# Nanobody design against a Halobacillus yeomjeoni DUF1878 family protein

The target was a DUF1878 family protein from Halobacillus yeomjeoni.

Target sequence: MKKYPFKKLVIENGITEEEYHHTMQLLENLDSTYQKEIEDGLLHHETLLIHFAGMLPYKLPVQQTISALEREGYFPDLMKKLKELSEE

Starting nanobody, numbered sequentially along the chain: QVQLQESGGGLVQAGGSLRLSCAASGTTVPINYMGWYRQAPGKEREFVATISRSLTTSYADSVKGRFTISRDNAKNTVYLQMNSLKPEDTAVYYCAVLIISGNVDIYWGQGTQVTVSS

All structures and outcomes here were computed, and none was measured in a binding experiment.

## Around target Ile50, Ala53 and Gln63

The first step was G35L+T50N. The binder's Gly35 had only grazed target Ile50, while its Thr50 lay against target Thr47 and Ile50. The pair scored above the starting design and became the parent. Both new residues packed on target Ile50, although binder Glu44 lost its hydrogen bond to target His22 and binder Ser58 eased off Thr47. Leucine plausibly filled a hydrophobic gap, but the replacements were not tested separately.

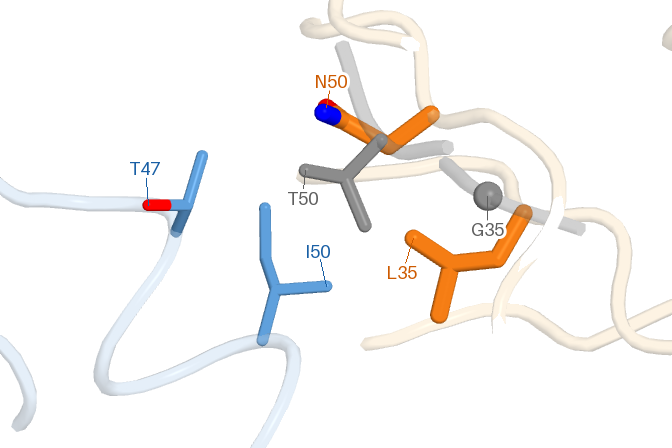
G35L+T50N beside target Thr47 and Ile50, with old side chains gray, new ones orange and target residues blue. Throughout, dashed lines are the polar contacts of just the one model drawn; the discussion ignores those that don't recur across predictions.

Next came I106L in CDR3, where isoleucine had brushed target Ala53 and Gly54. The variant ranked far worse than the parent and could not be placed confidently on the target. Such light contacts did not explain so large an effect.

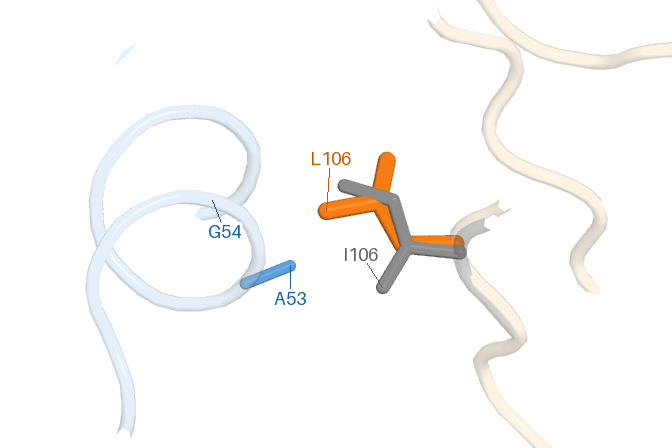
I106L with target Ala53 and Gly54.

Y33F removed the hydroxyl from a CDR1 ring resting on target Glu46 and Ile50. The design scored level with the parent, which was kept. Phenylalanine made the same contacts, suggesting that the hydroxyl added little, though binder Arg45 lost its hydrogen bond to the target's Gly54 backbone.

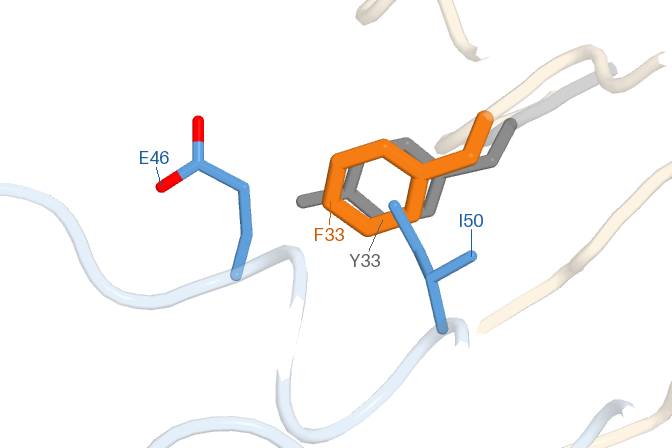
Y33F with target Glu46 and Ile50.

N103T changed a CDR3 residue that had been just within reach of target Gln63. This was a better predicted binder and was carried forward. Thr103 packed on Gln63, and binder Ile100 gained contact with target Ser86. The branched threonine may have steadied the loop against this edge of the site.

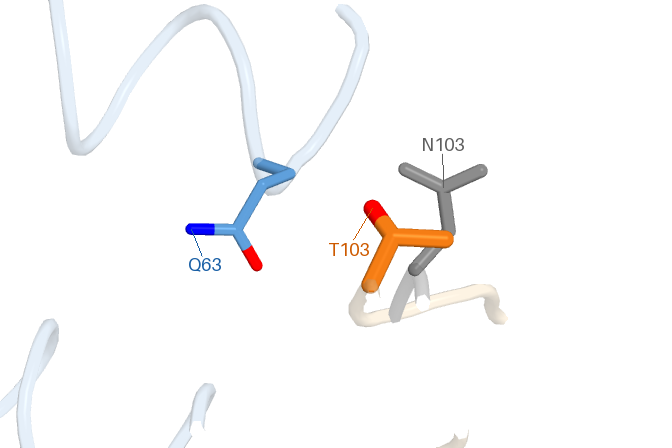
N103T with target Gln63.

I106L was then tried on the new parent, where Ile106 sat against target Ala53. It was predicted to bind far worse and was dropped. Leucine still touched Ala53, but binder Leu98 left target Leu49 and binder Thr103 left Gln63. Binder Val104 gained packing on Gln63 while losing its backbone hydrogen bond to it. In this parent, moving the side chain's branch point seemed to unsettle the surrounding loop.

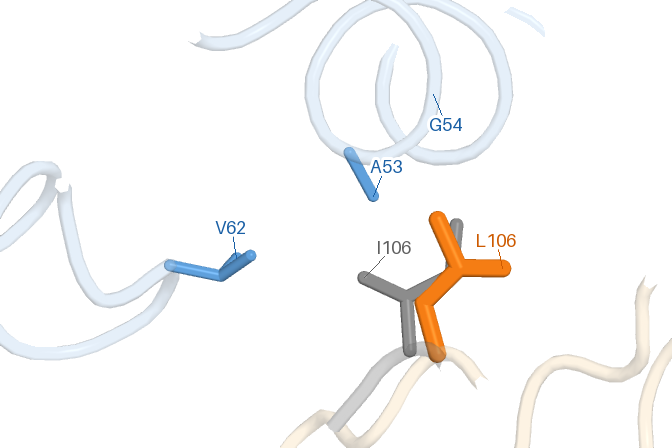
I106L with target Ala53, Gly54 and Val62.

L98I altered the CDR3 residue that covered target Leu49 and Ile50. Its ranking was essentially unchanged, and Leu98 stayed. Isoleucine held on to Ile50 but not Leu49, so the latter contact appeared dispensable by itself.

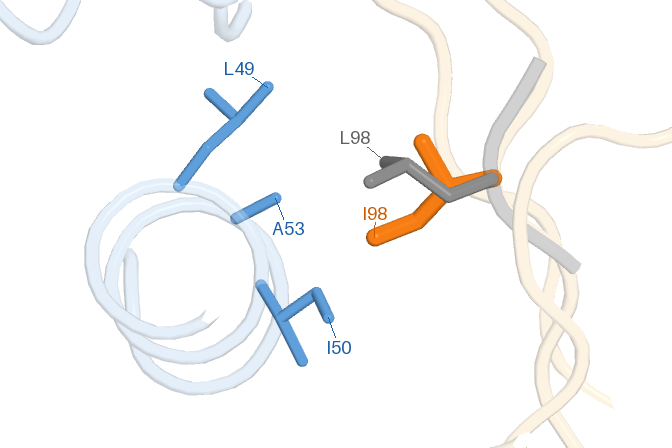
L98I with target Leu49, Ile50 and Ala53.

## CDR2 and CDR1 near target Glu46 and Thr47

S58G removed a CDR2 side chain that had skimmed target Thr47. The variant scored alongside the parent and was not adopted. Glycine made no lasting contact, implying that the serine had contributed little.

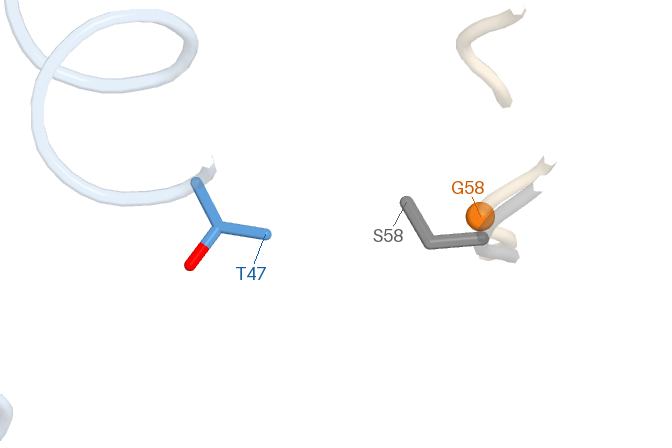
S58G with target Thr47.

N50S shortened the binder residue lying against target Ile50. Predicted binding was about the same, so Asn50 remained. Serine also packed on Ile50, and a small polar residue seemed sufficient in this parent.

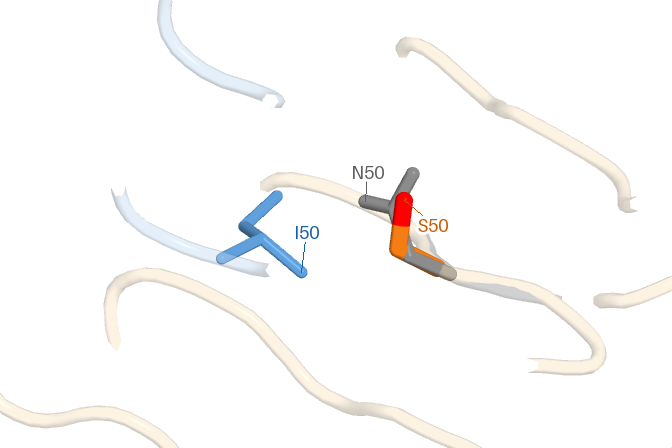
N50S with target Ile50.

Y33G took away the whole ring that had rested on target Glu46 and Ile50. The design ranked better and became the parent. Gly33 scarcely reached Ile50, and the nanobody shifted on the target. Binder Leu35 gained packing on target Gly54, Phe47 met target Met55, and Arg45 hydrogen-bonded to the Met55 backbone. In exchange, binder Tyr37 gave up its hydrogen bond to the Ile50 backbone and its packing on Gly54, and Thr103 left target Gln63. The ring had probably propped the binder away from a more favorable position.

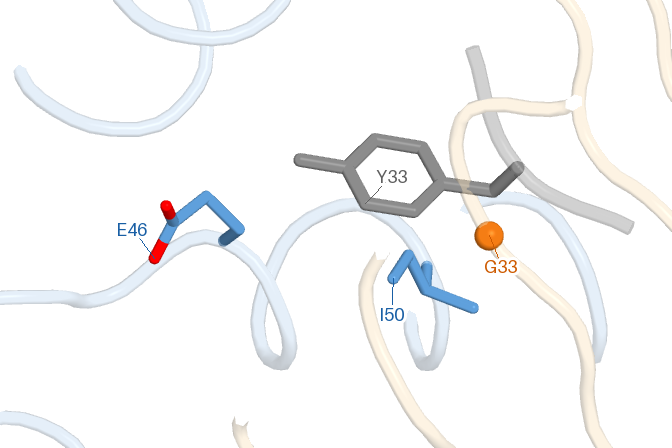
Y33G with target Glu46 and Ile50.

## CDR3 along target Leu49, Ala53 and Val62

L98W put a large aromatic group where leucine had packed on target Leu49 and Ile50. The result scored far below the parent and was discarded. No reliable binding arrangement emerged. Since isoleucine had been tolerated earlier, the likely problem was too much bulk against the target helix.

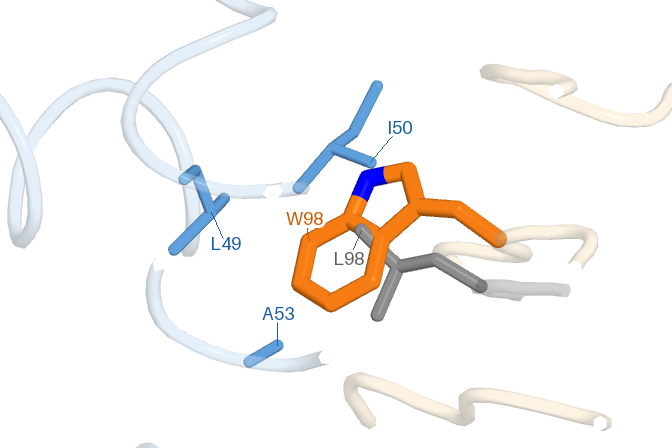
L98W with target Leu49, Ile50 and Ala53.

The next step combined L55G+V104L. The binder's Leu55 had no consistent target contact, whereas Val104 packed on target Val62, Gln63 and Ser86 and hydrogen-bonded to Gln63 through its own backbone. The pair ranked with the parent and was not kept. Gly55 remained out of contact, while Leu104 preserved the valine's interactions and also reached target Leu49. There appeared to be room for the longer side chain, but no evident reward.

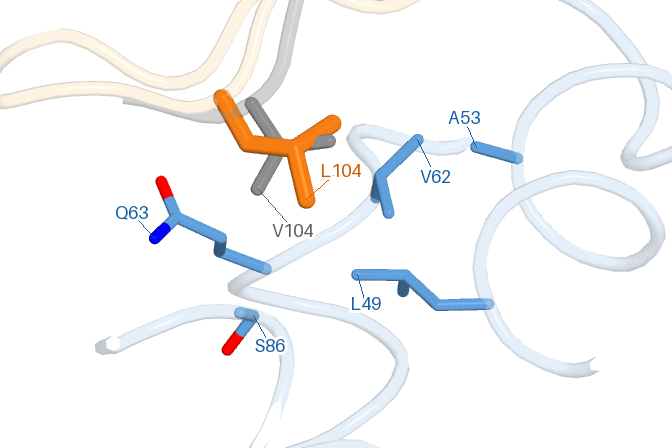
V104L with target Leu49, Ala53, Val62, Gln63 and Ser86.

V104L+I106L changed that same valine together with the isoleucine now resting on target Ala53 and Gly54. This design was expected to be neither a stronger nor a weaker binder, and the parent stood. Leu104 again added Leu49, Leu106 kept the isoleucine's contacts, and binder Leu98 gained Ala53. Binder Trp108 lost its hydrogen bond to the Gly54 backbone and its packing on target Tyr58. Either the neighboring Leu104 or the shift that followed Y33G might have accommodated I106L, and no variant distinguished the two.

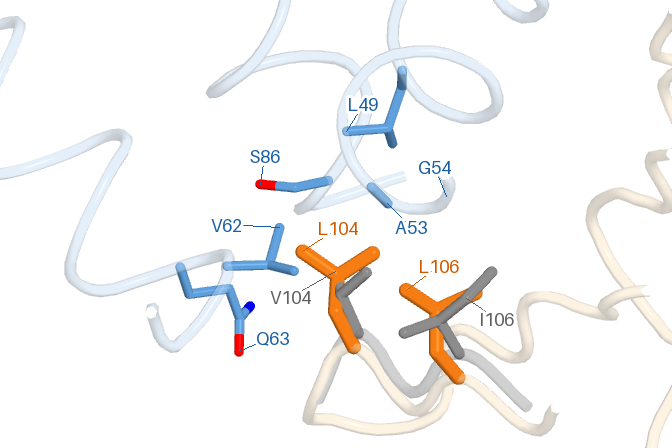
V104L+I106L with target Leu49, Ala53, Gly54, Val62, Gln63 and Ser86.

## CDR2 and the outlying loop positions

N50I+T57P changed CDR2 in two places. The binder's Asn50 by now hydrogen-bonded to the backbone of target Thr47 and packed on Thr47 and Ile50, while its Thr57 lightly touched Thr47. The variant was a poorer predicted binder and was set aside. The new isoleucine kept the packing and added target His51, but its side chain could not hydrogen-bond, and Pro57 made no stable contact. Binder Thr56 also left Thr47, and Arg45 lost its bond to the Gly54 backbone. The missing polar contact, a loop constrained by proline, or both could have been responsible.

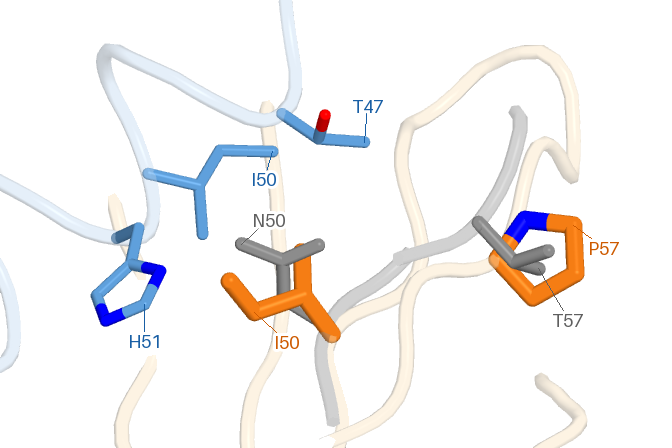
N50I+T57P with target Thr47, Ile50 and His51.

D105N neutralized a CDR3 residue that had no persistent contact with the target. The ranking hardly moved, and Asp105 was retained. Asparagine stayed clear of the target too, so the charge seemed unimportant here.

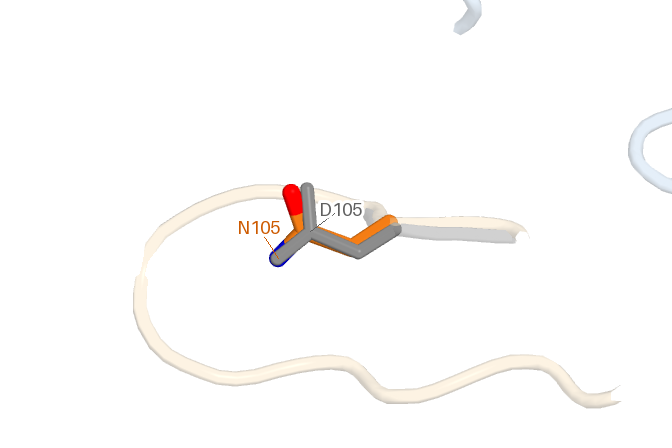
D105N, with no target residue near enough to draw.

L55G was then tried alone, removing a CDR2 side chain that lay outside the interface. It scored on a par with the parent, which was left unchanged. Glycine likewise touched nothing steadily, consistent with this position playing little part in recognition.

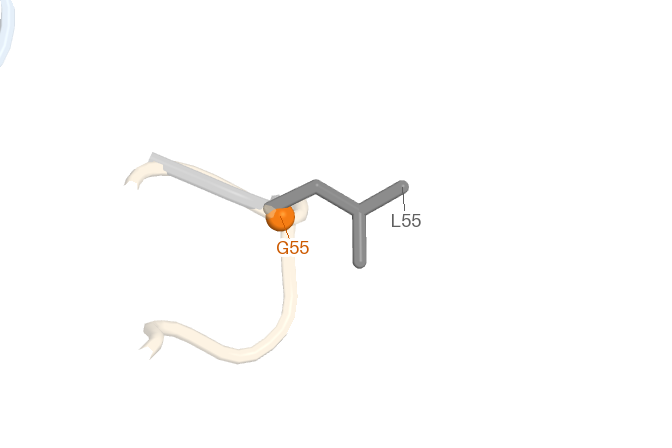
L55G, with no target residue close enough to show.

## CDR1 over target Ile50 and Gly54

G33F placed a ring where glycine had made only glancing contact with target Ile50. The design was predicted to bind worse, so Gly33 stayed. Phenylalanine packed on target Glu46 and Ile50, and the nanobody shifted again. Binder Tyr37 and Thr103 recovered their earlier contacts, while Leu35 left target Gly54 and Arg45 lost its hydrogen bond and packing with Met55. This near reversal of Y33G supported the idea that a ring here imposed a less favorable seating.

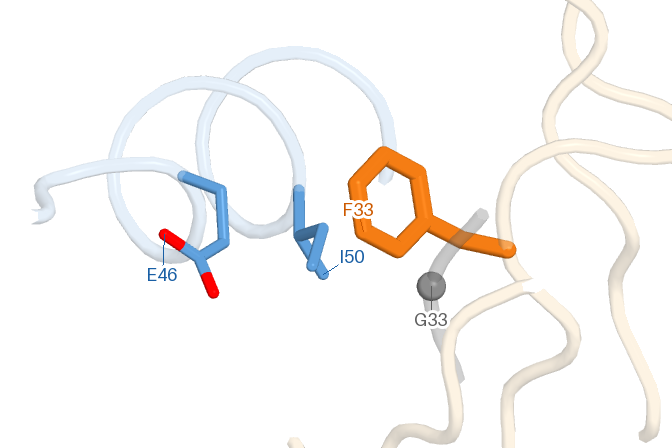
G33F with target Glu46 and Ile50.

L35H introduced a polar ring where leucine had packed on target Ile50 and Gly54. It ranked far worse than the parent and was not carried forward. The predicted complex was too uncertain to assign contacts. Histidine probably suited this tight, nonpolar spot poorly in both shape and polarity.

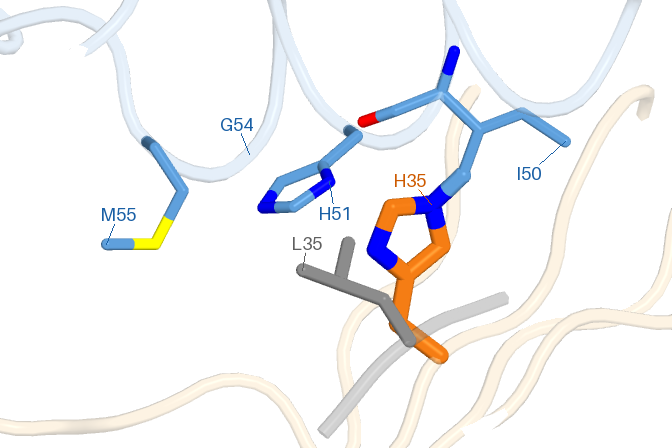
L35H with target Ile50, His51, Gly54 and Met55.

## What the target wants from a binder

The best design carried Y33G+G35L+T50N+N103T. It ranked far better than the starting nanobody, and its interface was predicted with confidence.

Final sequence: QVQLQESGGGLVQAGGSLRLSCAASGTTVPINGMLWYRQAPGKEREFVANISRSLTTSYADSVKGRFTISRDNAKNTVYLQMNSLKPEDTAVYYCAVLIISGTVDIYWGQGTQVTVSS

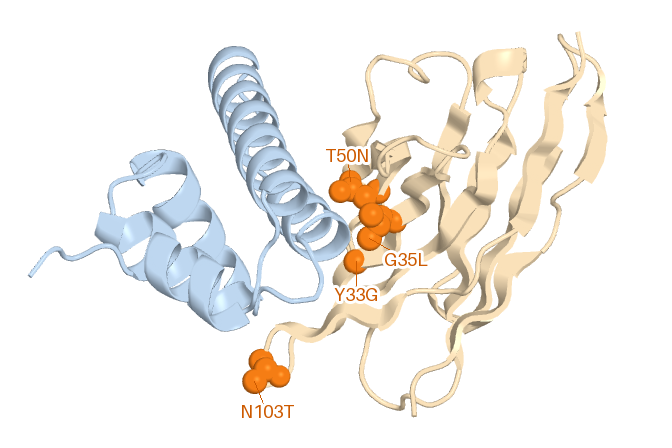
The final complex, with the target pale blue, the binder pale orange and side chains that differ from the start as orange spheres.

The predictions favored aliphatic cover for the target surface from Leu49 to Gly54: leucine at binder position 35, leucine or isoleucine at 98, and isoleucine at 106. Beside this patch, they favored glycine at 33 and a small polar residue at 50, where asparagine bonded to the target's Thr47 backbone. Toward target Val62, Gln63 and Ser86, they favored threonine at 103 and accepted valine or leucine at 104, whose backbone bonded to Gln63.

Binder framework residues Tyr37, Arg45, Phe47 and Trp108 completed the modelled interface around target His51, Gly54, Met55 and Tyr58, with Arg45 and Trp108 bonding to the target backbone. None was varied, nor was binder Glu44, which sat near the like charge of target Glu18. Binder positions 55, 58 and 105 were indifferent to the replacements tried.

The predictions argued against a tyrosine or phenylalanine ring at 33, histidine at 35, tryptophan at 98 and N50I+T57P. They also disfavored I106L on its own, at least while Tyr33 was present. Overall, they favored compact side chains that let the nanobody settle against target Gly54 and Met55.